Nanobody edits against the UPF0201 protein ENI50_01985

The target is UPF0201 protein ENI50_01985 from Euryarchaeota, in this sequence: MFSMRVKTRVYPTESEEKVKRALKNIFDIEFKMENDYIIGESEKIENLDILKEKLKNQAIRDSARSIFLKNLVEKKLKFNLNKQAAFVGVVNFLEESKLGVIEVEIESDNVMKIVDLIAPSTLQNEHF

The starting nanobody, numbered sequentially rather than by an antibody scheme: QVQLQESGGGLVQAGGSLKLSCTASGLTFIFYTMGWFRQIARKKREFVASIGVIDPKINYLDSVKGRFIISRDDAKNTLYLQMNSLKPEDTAVYYCAAGGVLKTGSGVEDYDYWGQGTQVTVSS

Here is the predicted structure of the unmutated complex.
Amino acid sequence: MFSMRVKTRVYPTESEEKVKRALKNIFDIEFKMENDYIIGESEKIENLDILKEKLKNQAIRDSARSIFLKNLVEKKLKFNLNKQAAFVGVVNFLEESKLGVIEVEIESDNVMKIVDLIAPSTLQNEHF
Amino acid sequence: QVQLQESGGGLVQAGGSLKLSCTASGLTFIFYTMGWFRQIARKKREFVASIGVIDPKINYLDSVKGRFIISRDDAKNTLYLQMNSLKPEDTAVYYCAAGGVLKTGSGVEDYDYWGQGTQVTVSS
């Protein structure tokens, strides 16, 4: 079992189109406007592929892994992303911002495997 | 803590030039549209210029277009305003401002962080 939910508020001074683009830069899933929020949901693990590749290309897999391990509770992984960073195609973690955040929740029967998939350790203890 | 700090203001003769700087700390500069506003005593803050991030769109107040040049140095987290052909009516406190790239407009409400301001005085 795998599910993910991505949610962010669209503030009155923000462009709905730009907020959707920011979300699509990180998560290639369908997003819909519900009241003043944009919400996307998926049961497909491959919809984490963009996030995985960005963590690798930005050389932040070890710091992301540390954040993920700290935010694991039972079968759930929760973390927040910077909305402005996402618009410029950058993954940037933060807990809160007066400009809002992208809220990400992942649930899995084996959530540790999800962490290993998207943020594998770069410390290689090969052949020991 | 986000901080925007303006510098470069002062007294100048009409027709002269000044270059304002604004150094940002506590934010990642490339996530923000940067702008300059000015405030003449007893009036509302007035948009002067803005510069975006990617394929940067630059906007100017009509009355300064052709005289003022906005620029940014993302490596130094610094915003600039080159002010040429200054007129007495350009006398104001000039403010640096930062707004998230997701904003739709160029009004005061579209900017989330503000500097303390620097005085520019243009004498006749």

All structures and binding effects described here are computed, and none is measured.

1. The first design is G100→S + D112→A, both in the binder's CDR3. G100 only grazes the target's Q84 and L99, and D112 rests against target L99. The pair is predicted to be beneficial and becomes the reference, the best design so far. S100 hydrogen-bonds to target E14 and Q84, while A112 touches K98 as well as L99. Binder Y32 and Y113 gain hydrogen bonds to target N82 and S97, although the bond from the binder's V101 backbone to target K18 is lost. The added hydroxyl may anchor the loop, and alanine may suit a neighboring leucine better than a charge does, but their effects cannot be separated.

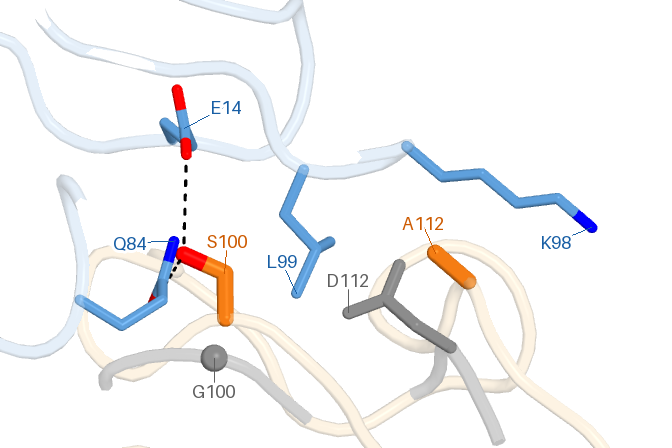
G100→S and D112→A near target E14, Q84, K98 and L99, with old side chains in gray, new ones in orange and target residues in blue. Each close-up shows one of several predicted models, with close polar atoms joined by dashes; the discussion ignores those that don't recur across predictions.

2. T104→K + D110→N also changes CDR3. T104 hydrogen-bonds to the backbone of target T13 and leans on S15, whereas D110 hardly reaches T13. This design comes out far behind the reference in the prediction, with no reliable placement on the target. Lysine removes a short hydroxyl side chain from beside the target loop, and together the edits add positive charge not far from target K18. Either effect could contribute.

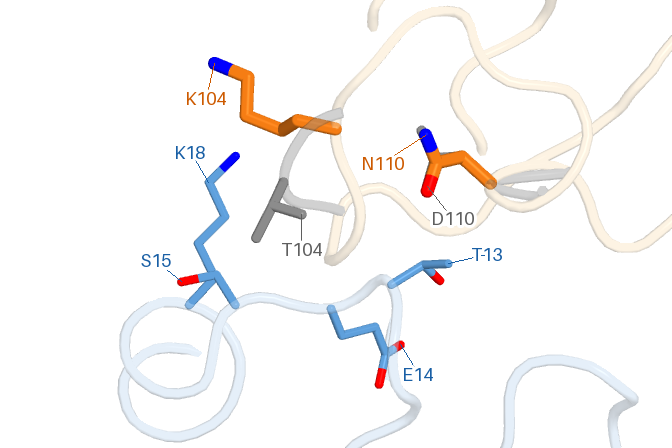
T104→K and D110→N, overlaid on the reference pose near target T13, E14, S15 and K18.

3. Next is L102→D + Y113→F, again in CDR3. L102 sits among target E14, K18, V19, K83 and F87, with a backbone hydrogen bond to S15. Y113 lies against target K98 and L99 and hydrogen-bonds to S97 and the K98 backbone. The combination is expected to hurt badly, and its binding geometry is uncertain. Aspartate would put a charge beside the nonpolar V19 and F87, while phenylalanine lacks tyrosine's hydrogen-bonding hydroxyl. Both are plausible costs.

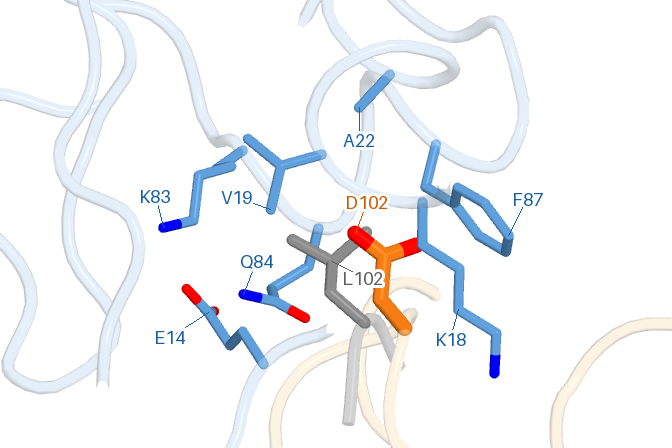
L102→D, superimposed on the reference pose among target E14, K18, V19, A22, K83, Q84 and F87.

4. F31→I is a single edit in CDR1, where the phenylalanine covers target Q84, A85 and V88 on a helix and V90 and N92 in the following loop. By the score, the design is far inferior to the reference, and no dependable complex emerges. Isoleucine is still hydrophobic, so shape is the likely issue: a short, branched side chain probably cannot span this patch as a flat ring does.

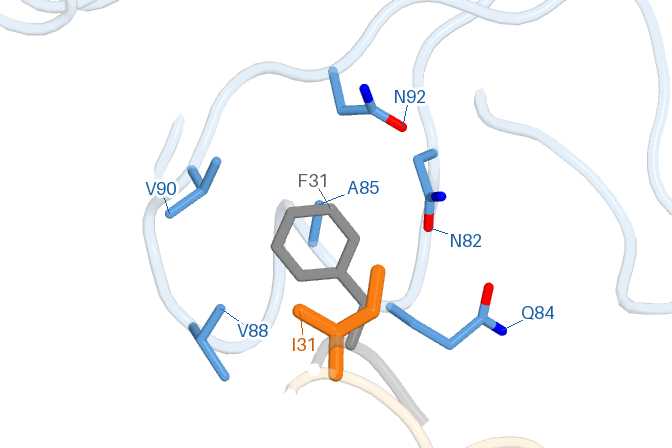
F31→I beside target N82, Q84, A85, V88, V90 and N92.

5. S100→K replaces the CDR3 serine that hydrogen-bonds to target E14 and Q84. It is predicted to be strongly deleterious, leaving the binder without a well-defined position. A lysine near a glutamate could in principle form a salt bridge. However, serine reaches both partners with a very short side chain, which suggests there is too little room for a long one.

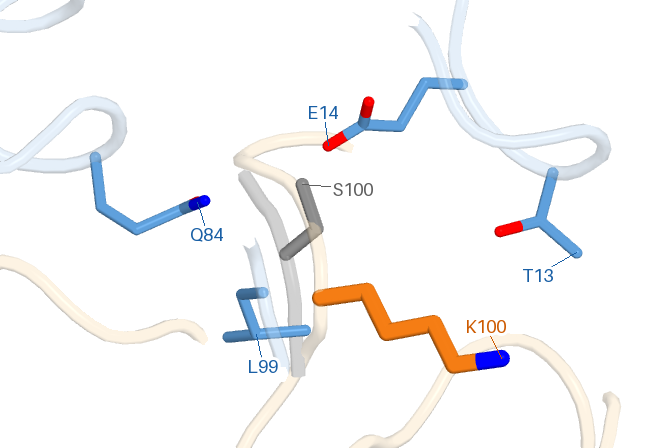
S100→K, laid over the reference pose near target T13, E14, Q84 and L99.

6. F31→Y + G99→F combines edits in CDR1 and CDR3. F31 covers the target patch from Q84 to N92, and the binder's G99 just brushes target Q84 and L99. The result is expected to be a much weaker binder than the reference, and its docking is unresolved. Tyrosine adds only a hydroxyl, whereas replacing glycine with phenylalanine adds a whole ring and restricts the backbone. Crowding at position 99 is therefore the more natural suspect, though this design cannot establish it.

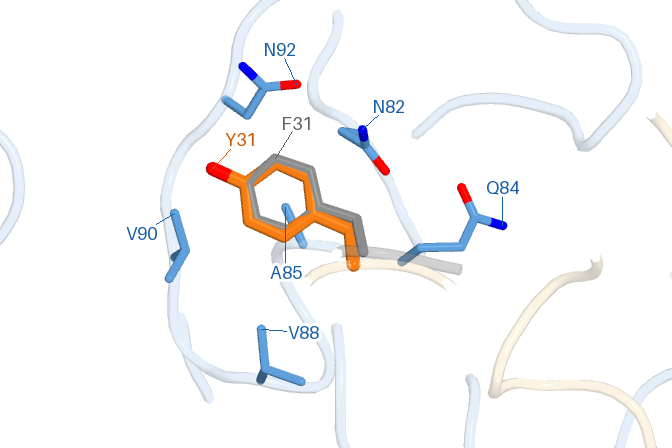
F31→Y with target N82, Q84, A85, V88, V90 and N92.

7. L102→F changes the CDR3 leucine lodged among target E14, K18, V19, K83 and F87. The design comes out far ahead in the prediction and takes over as the reference, carrying S100 and A112 with it. F102 keeps the leucine's contacts, including the backbone bond to target S15, and also reaches A22 and Q84. Binder V53 now touches target F87 too. The larger ring probably fills the space between the two target helices more completely, against nonpolar side chains and the aliphatic stems of the lysines. That seems to outweigh the loss of the binder's S100 bond to target Q84 and its T104 backbone bond to target T13.

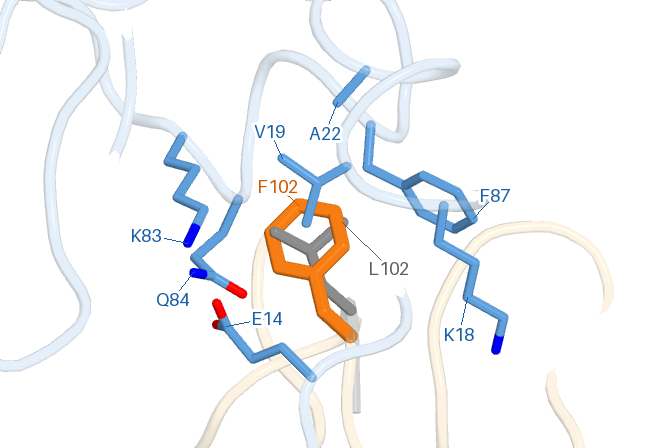
L102→F among target E14, K18, V19, A22, K83, Q84 and F87.

8. F31→V alters the CDR1 ring that lies across target Q84, A85, V88, V90 and N92. Against the new reference, this edit is expected to hurt considerably. V31 still meets the helix residues Q84, A85 and V88 but no longer reaches V90 or N92, and binder V53 loses touch with target F87. Valine appears too small to bridge the helix and the loop.

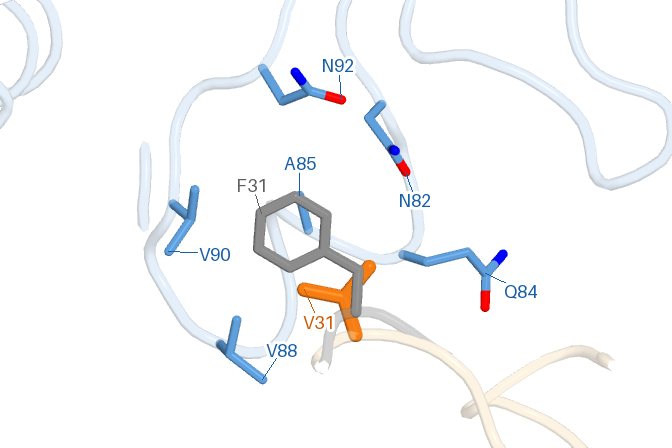
F31→V next to target N82, Q84, A85, V88, V90 and N92.

9. F31→L puts leucine on the same target patch, in place of the ring's contacts from Q84 to N92. It falls far behind the reference in the prediction and yields no trustworthy binding mode. Leucine lacks the branch next to the backbone that isoleucine and valine share, so that branch alone cannot explain the pattern. The common loss is the broad aromatic face.

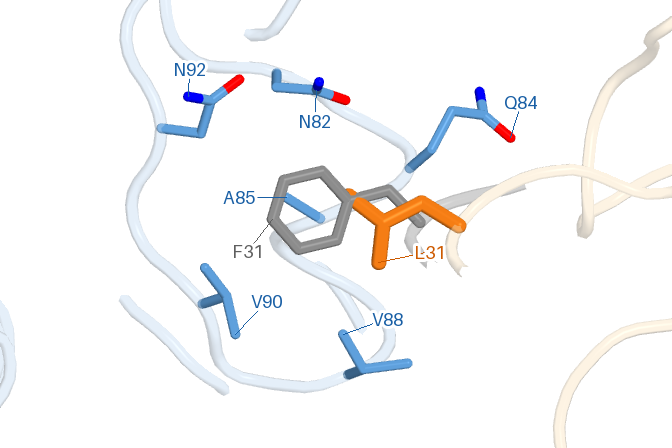
F31→L alongside target N82, Q84, A85, V88, V90 and N92.

10. G99→S + K103→H edits two CDR3 positions. G99 makes glancing contact with target Q84 and L99, and K103 lies against target E14. The pair is markedly inferior by the score. S99 only skims target L99, and H103 touches T13 instead of E14. Binder A112 loses its contact with target K98, while S100 regains its bond to target Q84. These modest shifts do not explain so large a drop. Losing glycine's flexibility or the positive charge near E14 might matter.

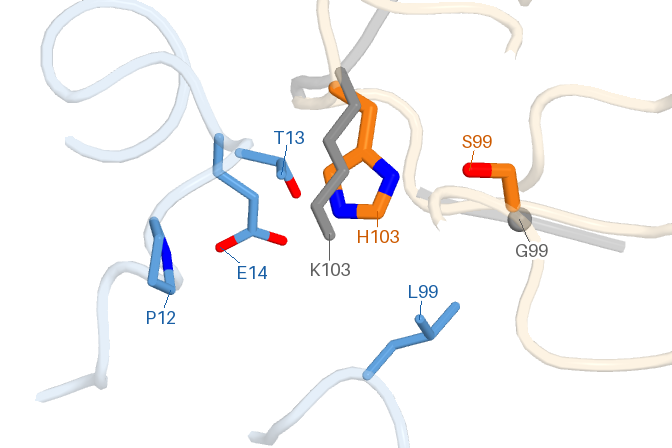
G99→S and K103→H near target P12, T13, E14 and L99.

11. F102→R exchanges the CDR3 ring seated among target E14, K18, V19, A22, K83, Q84 and F87. The prediction makes this a far weaker binder, with no settled orientation on the target. Arginine is large, but it would bring a positive charge between K18 and K83 and into a partly nonpolar hollow. Together with the leucine and aspartate designs, this suggests that the site needs hydrophobic bulk.

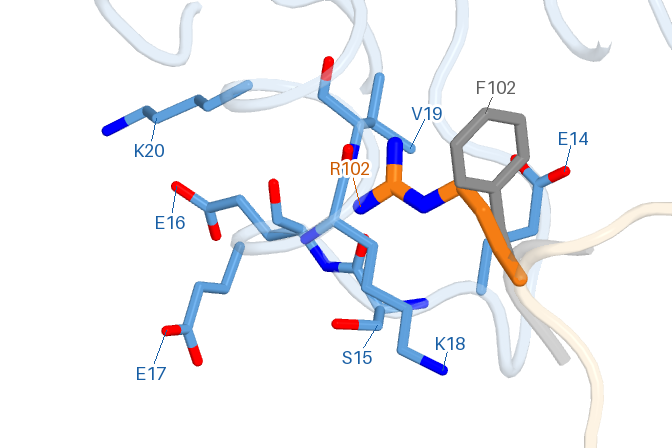
F102→R, overlaid on the reference pose near target residues E14 through K20.

12. Y32→K + V53→I changes CDR1 and CDR2. Y32 hydrogen-bonds to target N82 and rests on Q84 and L99, while V53 contacts target F87 and V88. The edits are predicted to be highly deleterious, and the complex cannot be modelled with confidence. Lysine gives up both the ring and the hydroxyl of tyrosine, and isoleucine's extra carbon could crowd the helix surface. Neither cause is isolated.

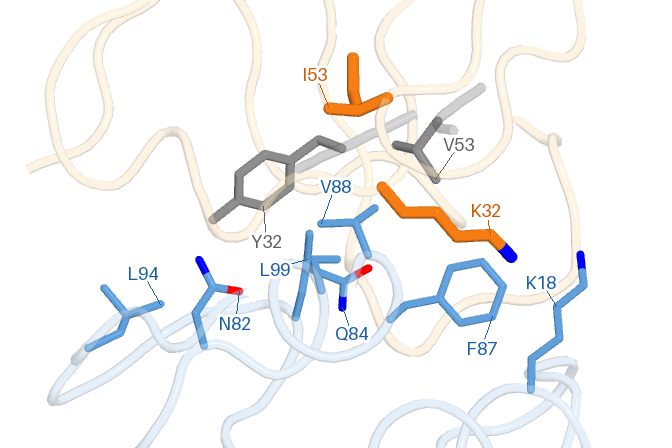
Y32→K and V53→I, superimposed on the reference pose with target K18, N82, Q84, F87, V88, L94 and L99.

13. F31→Y now appears alone, at the CDR1 position touching target Q84, A85, V88, V90 and N92. It is predicted to be about neutral, so the reference keeps F31. Y31 loses the Q84 contact but holds the rest, and binder K103 picks up target T13. The hydroxyl finds no hydrogen-bond partner on the target, which fits the idea that the ring does the work. This also points toward G99→F as the problem in design 6, although that design had leucine at position 102.

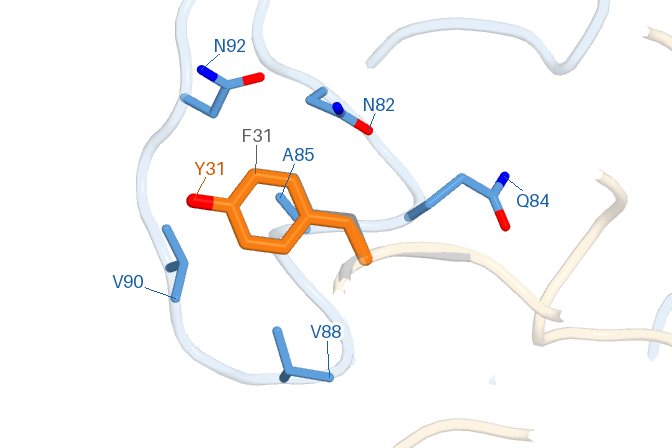
F31→Y against target N82, Q84, A85, V88, V90 and N92.

14. Y32→R + S100→I again pairs CDR1 with CDR3. Y32 bonds to target N82 and contacts Q84 and L99, and S100 bonds to target E14. The design lands far behind the reference in the prediction, without a credible bound arrangement. Arginine may be a poor substitute for a ring beside L99, and isoleucine cannot offer E14 a side-chain hydrogen bond. The outcome agrees with a preference for a small residue at position 100, but the edit at 32 could equally account for it.

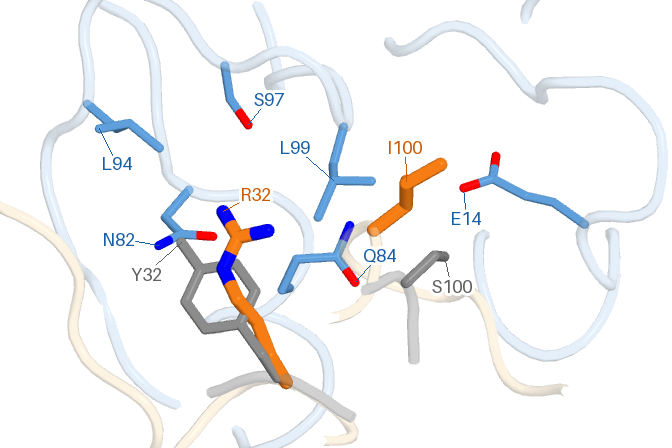
Y32→R and S100→I, laid over the reference pose near target E14, N82, Q84, L94, S97 and L99.

15. In Y32→K + V101→P, the CDR1 tyrosine being replaced touches target N82, Q84 and L99. V101, in CDR3, lies against target Q84 and F87 and hydrogen-bonds to Q84 through its backbone. These edits are expected to hurt greatly, and where the binder would sit is unclear. Proline has no backbone NH and constrains the loop, so it could disturb that bond or the placement of the binder's F102. Since Y32→K is also present, the proline's own effect is unknown.

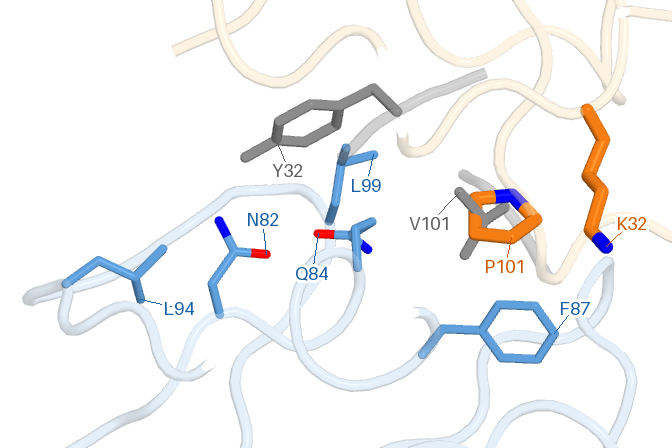
Y32→K and V101→P near target N82, Q84, F87, L94 and L99.

The best design overall is design 7, which carries G100→S + L102→F + D112→A. Its interface is modelled with confidence, and it is expected to be a much stronger binder than the starting nanobody.

Its sequence is: QVQLQESGGGLVQAGGSLKLSCTASGLTFIFYTMGWFRQIARKKREFVASIGVIDPKINYLDSVKGRFIISRDDAKNTLYLQMNSLKPEDTAVYYCAAGSVFKTGSGVEDYAYWGQGTQVTVSS

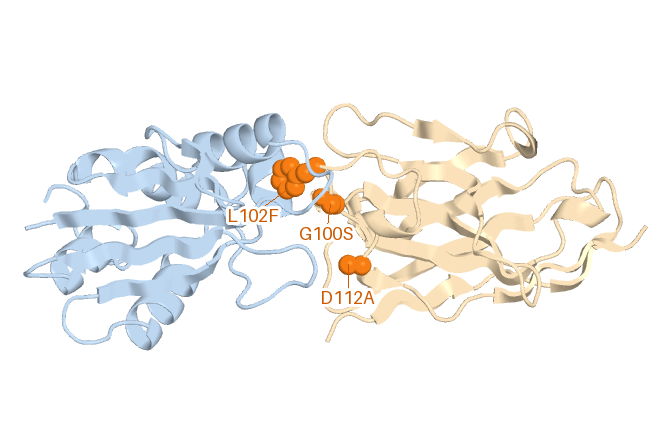
The final complex, with the target in pale blue, the binder in pale orange and the side chains that differ from the start as orange spheres.

For this target, the predictions favor two aromatic anchors on the binder. Position 102 does best with phenylalanine, filling the hollow lined by target K18, V19, A22, K83 and F87. Position 31 needs phenylalanine or tyrosine to stretch from target A85 and V88 to V90 and N92. Between them in the interface, a small polar S100 reaches target E14.

The modelled support comes from binder Y32 at target N82, from V53, I54 and V101 around target F87, and from A112 and Y113 along the target's S97 to L99 loop. The evidence for these is looser, because they were changed only in pairs or, for I54, not at all. The predictions argue most directly against valine, leucine or isoleucine at binder position 31, lysine at 100 and arginine at 102. More tentatively, they favor keeping G99 and avoiding a positive charge in place of Y32.